How does a small protein hold on to a surface made partly of backbone and partly of mixed side chains? This site offers a β-strand with hydrogen-bonding groups to satisfy, flanked by helices and loops bearing aromatic, polar and charged residues. The target is a CAP domain-containing protein from Sphaerotilaceae, and the binder is a 64-residue minibinder.

Target sequence: MEEIMFKTHGRPSGFFGGALFWAALLLALSGGCGSAHAAASMSDLERKVLAQINQIRAQHGLSVLEPDPRLQRAAAHHSTDMAVSRCFQHDDCDGGRWSERIQAHYPRAQRIAENIAAGQDSAGAVVEGWMRSDVHRANILRPEWRGTGISLVSLPGSPYGHYWTQTFGTLPAPVPLPMPERMSRSSAR

Starting binder: RRYRFDGDDGYYEYEERSRRYREYDDDDDEEYEETESTTTLRDKDGNEFLFSARSLVRSPRSRR

Predicted complex (target, then binder):
């Protein structure tokens, strides 16, 4: 009967276990030797997701997606934010707009897309779930993509344990060079 | 939109909400189209698996 009055006093027992794993995860997340190479150094599960998506794209006659360091940073930023700040949404957990986050890492994008997931601990579960949804599948199968970013953050004690983000984007076509150089300016003084 | 389907060891609940937004940019007479979908799968044991998708595209203005 006194239990209700003390709900706000108790420390969650999961906090102790989560703190142990959380500390190990924090070291991995803040490790300086790997973060500068995040686009080229995907985890095994992230590489498996990319491989499965590229197999599906090839089956539809589409080009494979290549990891893009800018899109990879945008994905890692968001998976980390969702796990640490305990939210599941495309906008930042503090309310920042998802499109602005991607464009901060991948500027001048003309088209962007994002697929996220929470709870899945295998590449197959993530890819199958995304492909089951028309909108997620449309993001994966859009023909104009060339680059992507994929990030998994696993945080024991978080609500779903595993948080996935895949980002996509296109840049505008290069501006053609001026032609001809009509004004060979003689520098008149 | 909701529906159920059977898996190998049970069934999953599938719930999807999809929305499409159209906005105009006064500066260039373009439409910005944003799509959104959120999906939840639940297994027979009650575990939840969440999915969400968004895209944003500039497109030529739609005319009727």
């Amino acid at each position: 009967m006194e239990e209700i009055m003390f709900k706000t006093h108790g420390r969650p027992s999961g906090f102790f276990g989560g703190a142990l794993f959380w500390a190990a995860l924090l070291l991995a997340l803040s490790g300086g030797c790997g973060s500068a190479h995040a686009a080229a150094s995907m985890s095994d599960l992230e590489r498996k997701v990319l491989a499965q998506i590229n197999q599906i794209r090839a089956q539809h006659g589409l080009s494979v997606l290549e990891p893009d360091p800018r899109l990879q940073r945008a994905a890692a930023h968001h998976s980390t934010d969702m796990a640490v700040s305990r939210c599941f949404q495309h906008d930042d957990c503090d309310g920042g707009r998802w499109s602005e986050r991607i464009q901060a890492h991948y500027p001048r994008a003309q088209r962007i897309a994002e697929n996220i997931a929470a709870g899945q601990d295998s590449a197959g579960a993530v890819v199958e779930g995304w492909m089951r949804s028309d909108v997620h599948r449309a993001n994966i199968l859009r023909p104009e993509w060339r680059g992507t970013g994929i990030s998994l953050v696993s945080l024991p004690g978080s609500p779903y344990g595993h948080y996935w983000t895949q980002t996509f984007g296109t840049l505008p076509a290069p501006v053609p060079l001026p032609m001809p150089e009509r004004m060979s300016r003689s520098s008149a003084r | 939109r909701r529906y159920r389907f059977d898996g190998d060891d049970g069934y999953y609940e599938y719930e999807e909400r999809s929305r499409r937004y159209r906005e105009y940019d006064d500066d260039d007479d373009e439409e910005y189209e944003e799509t959104e979908s959120t999906t939840t799968l639940r297994d027979k044991d009650g575990n939840e698996f969440l999915f969400s998708a968004r895209s944003l595209v500039r497109s030529p203005r739609s005319r009727r």

Nothing here is measured in a laboratory: the structures are computed, and each effect is judged from a prediction of the interface.

In the starting model, the binder's fourth strand pairs with the target's strand. Binder Leu50, Ser52, Arg54 and Leu56 make backbone hydrogen bonds to target Ala118, Ile116, Glu114 and Ile112, respectively. Each trial modifies the baseline, meaning the best design so far, and substitutions always refer to the binder.

Trial 1 is L50E + F51S, and with it affinity for the target will probably decrease. In the baseline, Leu50 lies against target Phe88, Ala118 and Tyr160, while Phe51 fills a patch formed by Ala117, Gln120, Gly129, Trp130 and His136. The variant cannot be placed on the target with confidence. Burying a carboxylate is costly and serine covers little surface, so either substitution could be responsible.

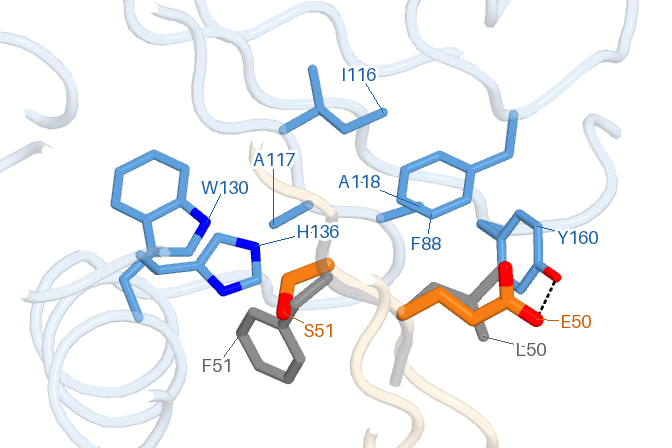
L50E + F51S near target Phe88, Trp130, His136 and Tyr160, with old side chains in gray, new ones in orange and target residues in blue. Only one of the repeated predictions is pictured each time, with dashes for its possible hydrogen bonds; the description keeps to bonds found in a majority of the models.

In trial 2, R1F + F49M is predicted to disfavor binding. Binder Arg1, in the first strand, has no lasting contact with the target, whereas Phe49 rests on the target loop at Gly119 and Gln120. No reliable arrangement emerges for the variant. A flat ring may cover this loop better than flexible methionine, although an effect from position 1 cannot be excluded.

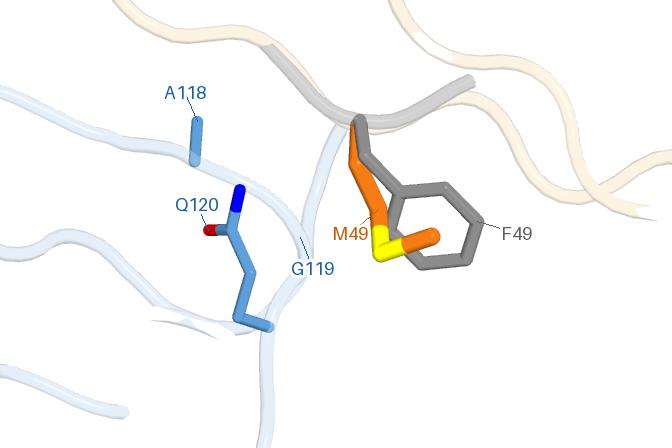
F49M beside target Ala118, Gly119 and Gln120.

Trial 3 brings L50Y + L56E, and relative to the baseline, predicted binding deteriorates. Both leucines belong to the paired strand and meet target aromatics: Leu50 touches Phe88 and Tyr160, and Leu56 touches Trp98 as well as Ile112. The variant's placement is uncertain. Tyrosine may fit the first patch poorly, and glutamate brings charge to the nonpolar second one.

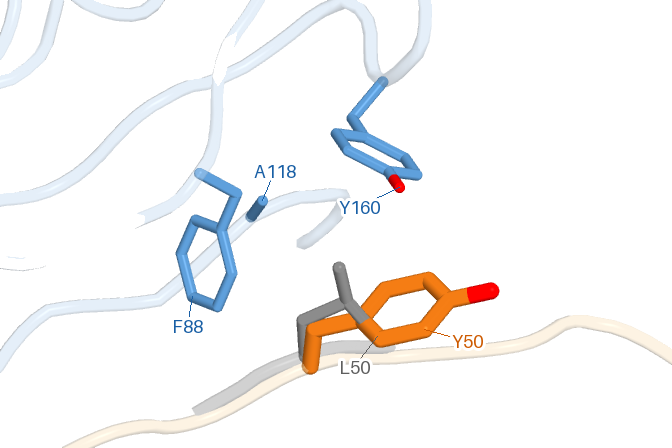
L50Y with target Phe88, Ala118 and Tyr160.

For trial 4, F51M + S52V + R54N, the computed verdict is detrimental. Besides replacing the ring at 51, it alters Ser52, which sits against target Phe88, His90 and Ile116 and hydrogen-bonds to His90. Binder Arg54 lies along target His90 and Trp98 and forms a salt bridge with Asp91. Valine has no hydroxyl, and asparagine is short and uncharged. These are plausible costs, but there is no dependable model of the complex to separate them.

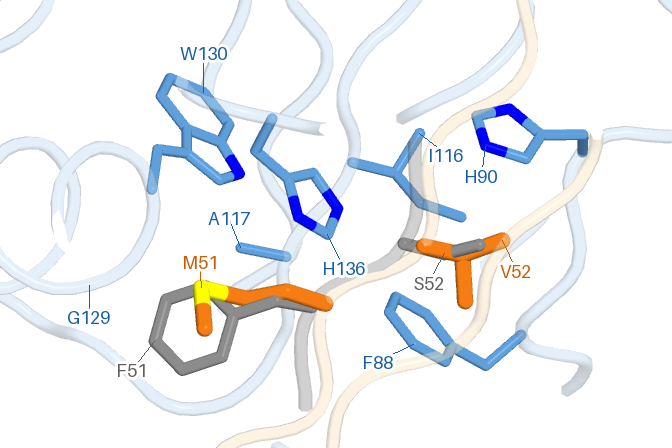
F51M + S52V among target Phe88, His90, Ile116, Trp130 and His136.

Incorporating E30Y + S37A in trial 5 is expected to boost affinity. Both positions are in the binder's third strand. Residue 30 makes no regular target contact before or after, and Ala37 touches target Val135 just as Ser37 does. A methyl group may suit that valine better than a hydroxyl, or tyrosine may support the binder's own sheet. Both substitutions enter the baseline.

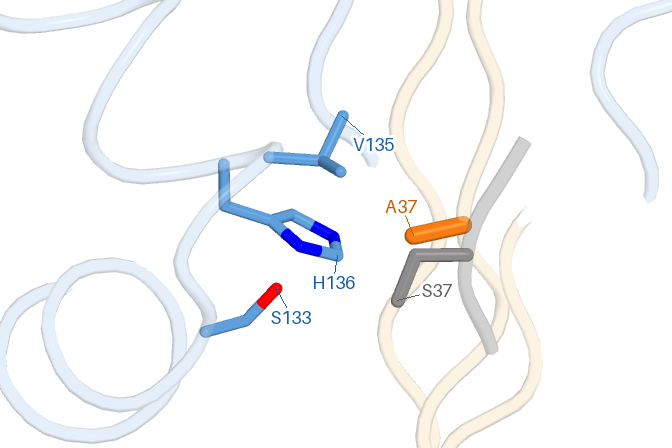
S37A near target Ser133, Val135 and His136.

With E36D + L50F, in trial 6, affinity will probably fall sharply. Binder Glu36 only grazes target Val135, while Leu50 sits against Phe88 and Tyr160 and bonds to Ala118 through its backbone. The variant has no trustworthy bound model. Phenylalanine is still nonpolar, so its shape may be the difficulty, but aspartate is also a poor strand former and could unsettle the third strand.

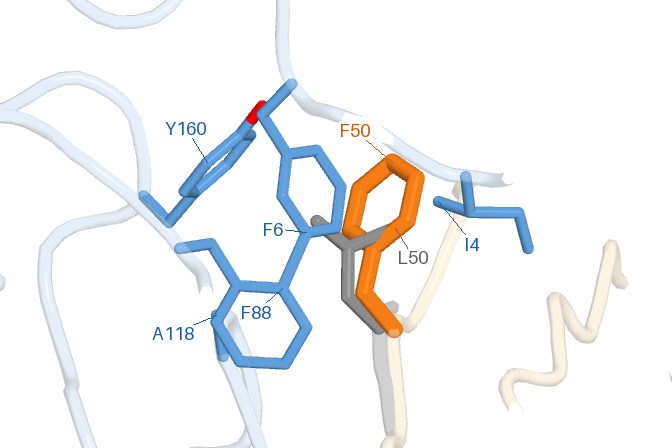
L50F with target Ile4, Phe6, Phe88, Ala118 and Tyr160.

In trial 7, L50I + F51I, within the paired strand, strongly disfavors binding in the prediction. Leu50's contacts with target Phe88 and Tyr160, and Phe51's with the patch around Trp130, give way to an unresolved complex. Isoleucine is hydrophobic, but it branches right next to the backbone, which may crowd the strand pairing at one or both positions.

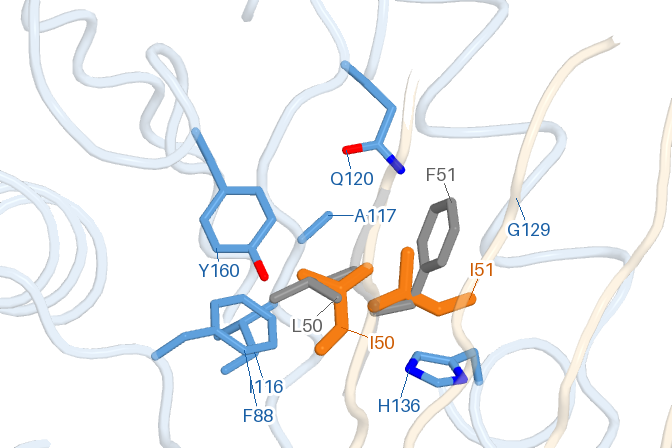
L50I + F51I among target Phe88, Ile116, Ala117, His136 and Tyr160.

Trial 8 is Y32L + F51M, and modelled binding persists about unchanged. Residue 32, in the third strand, stays clear of the target. Met51 keeps the contacts with target Gly129, Trp130 and His136 but gives up Ala117 and Gln120. Binder Tyr14 also loses touch with target Arg132, and Leu50 loses a backbone hydrogen bond to Gln120. Position 51 apparently needs no ring, which points toward S52V or R54N as the trouble in trial 4. The baseline stands.

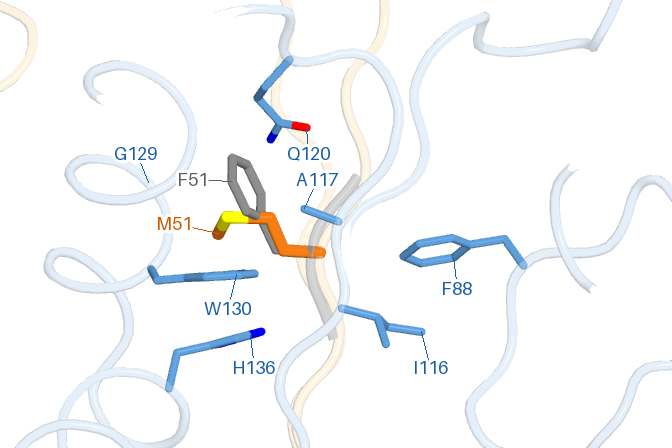
F51M with target Ala117, Gln120, Gly129, Trp130 and His136.

The predicted verdict on trial 9, T39V + F51L + V57K, is beneficial. Leu51 retains target Ala117, Gly129, Trp130 and His136, though its contact with Gln120 goes, as does Leu50's hydrogen bond to that residue. Val39, like the threonine it replaces, just brushes target Ser133 and His136. Lys57 keeps valine's contact with target Arg111 while bringing two positive charges close together. These contacts do not explain the gain, and no one substitution can claim it. All three are carried forward.

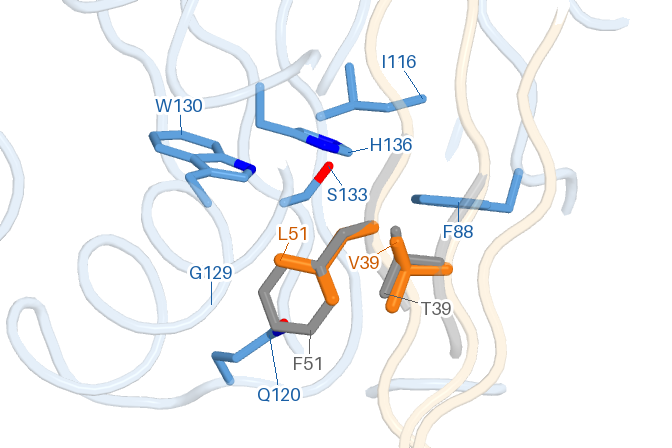
T39V + F51L near target Gln120, Gly129, Trp130, Ser133 and His136.

In trial 10, incorporating E36L + D43N is expected to reduce affinity greatly. Both lie in the third strand. Glu36's faint contact with target Val135 becomes a faint contact between Leu36 and His90, and residue 43 has no persistent target contact in either form. So small a change does not account for the loss. Both trials that replace Glu36 fare badly, though each includes a second substitution.

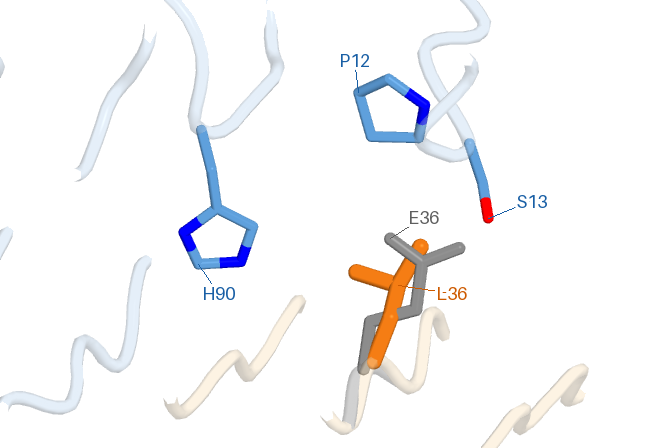
E36L near target Pro12, Ser13 and His90, with the old binder laid onto the new pose.

Given D8P + T38D, in trial 11, affinity will probably increase. Neither binder position, 8 in a loop or 38 in the third strand, holds a contact with the target before or after. Elsewhere, binder Arg54 is no longer close to the like charge of target Arg97. That relief may help, as might a loop stiffened by proline, but both explanations are inferences. The pair joins the baseline.

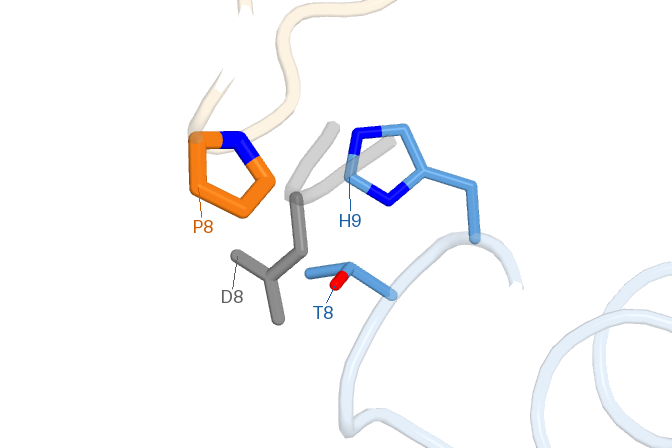
D8P near target Thr8 and His9, with the old binder laid onto the new pose.

In trial 12, A53Q + R54E, at the center of the binding strand, is predicted to disfavor binding heavily. Ala53 nestles against target Val135 and His136, with its backbone hydrogen-bonded to His90 and His136. Arg54 lies on target His90 and Trp98, with backbone bonds to Glu114 and Asn139. No convincing complex is found for the variant. Glutamine may be too large for the alanine's space, and glutamate reverses the charge near target Asp91 and Glu114.

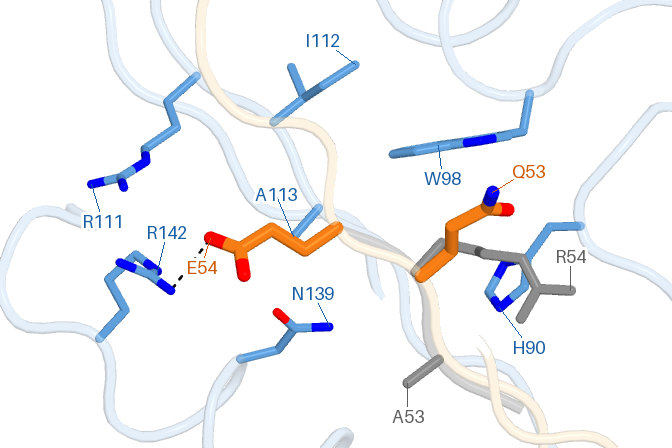
A53Q + R54E among target His90, Trp98, Ala113, Asn139 and Arg142.

Trial 13 is R54K + R63E, and against the baseline, computed binding stays about level. Lys54 reproduces arginine's contacts with target His90 and Trp98 and its backbone bonds to Glu114 and Asn139. Residue 63, in the binder's tail, remains free of the target. A long, positive side chain seems sufficient at 54. Neither substitution is kept.

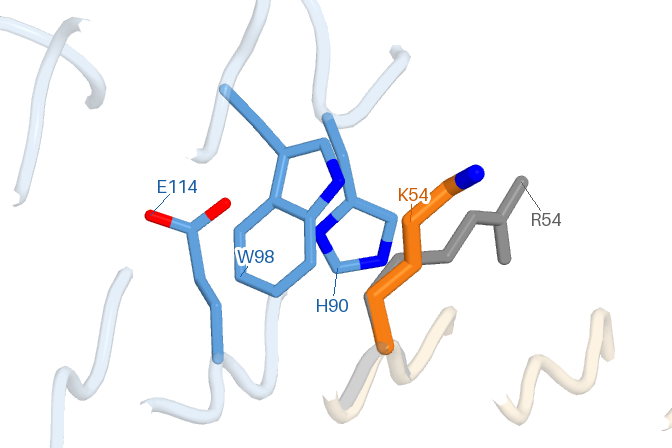
R54K with target His90, Trp98 and Glu114.

For trial 14, D29L + F49W, the modelled verdict is severely detrimental. Binder loop residue 29 does not engage the target in either form. Trp49 still covers target Gly119 and Gln120, but binder Glu16 no longer rests against target Ser133, nor Glu48 against Tyr160. The larger ring may displace its neighbors, or losing the aspartate may disturb the binder's loop.

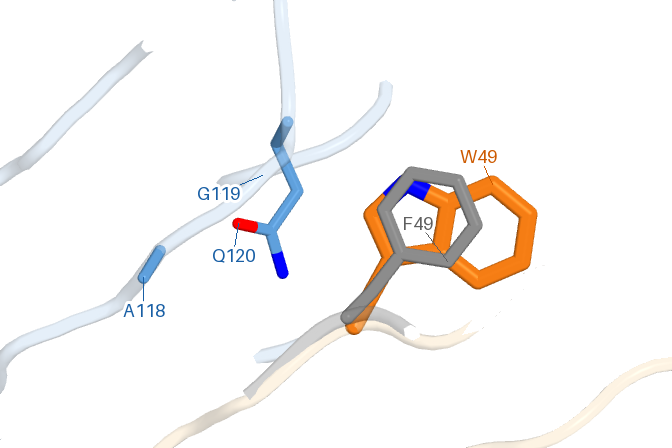
F49W beside target Ala118, Gly119 and Gln120.

Incorporating P8Y + R54Q + R63E in trial 15 is predicted to cut affinity substantially. Tyr8 makes marginal contact with target Glu128, Glu63 stays away, and binder Tyr14 loses its contact with target Arg132. Gln54 keeps arginine's contacts and even adds a hydrogen bond to target Trp98. Since R63E is tolerated in trial 13, suspicion falls on the lost proline or the lost charge at 54.

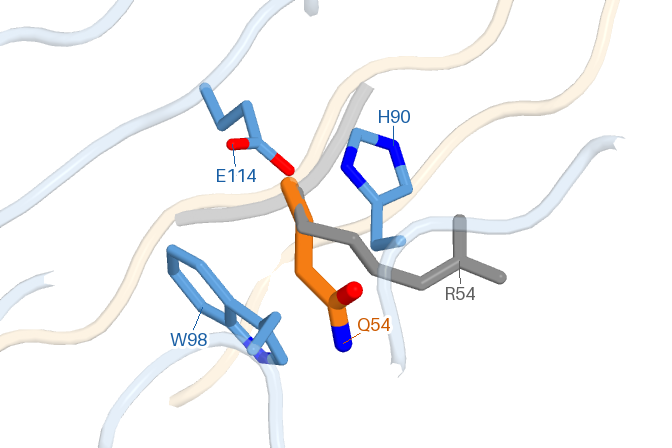
R54Q with target His90, Trp98 and Glu114.

The best design overall is the baseline from trial 11, carrying D8P + E30Y + S37A + T38D + T39V + F51L + V57K. It is predicted to bind far better than the start, with a confidently modelled interface.

Final binder: RRYRFDGPDGYYEYEERSRRYREYDDDDDYEYEETEADVTLRDKDGNEFLLSARSLKRSPRSRR

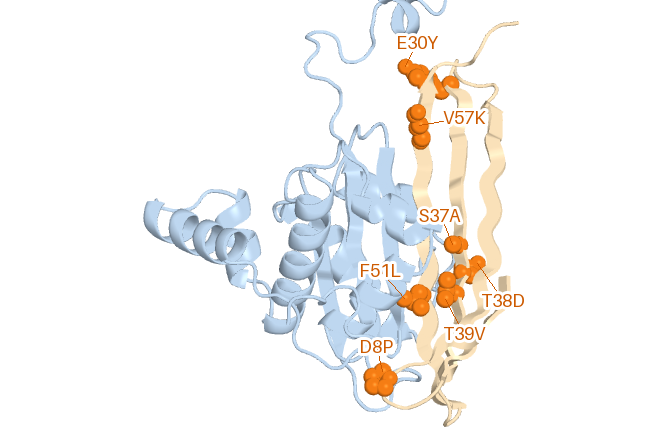
The whole final complex, with the target in pale blue, the binder in pale orange and side chains that differ from the start as orange spheres.

The predictions favor a binder strand paired with the target from Gln110 to Ala118, supported by contacts on the helix around Arg132 and Val135. Along that strand they favor Phe49 over the target's Gly119 loop and Leu50 against Phe88 and Tyr160. Position 51, facing target Trp130, takes leucine, phenylalanine or methionine. Small Ser52 and Ala53 sit by target His90 and His136, followed by arginine or lysine at 54 and nonpolar Leu56 on Trp98. In the third strand, the favored design keeps Glu34, paired with target Arg97, retains Glu36 and places alanine at 37 against Val135.

The predictions argue against replacing Phe49 or Leu50, even with other hydrophobic residues, and against serine or isoleucine at 51. They also disfavor larger side chains at 52 and 53, loss of the positive charge at 54, and an acid at 56. Because every trial combines substitutions, each of these preferences remains an inference from the variants in which it appears.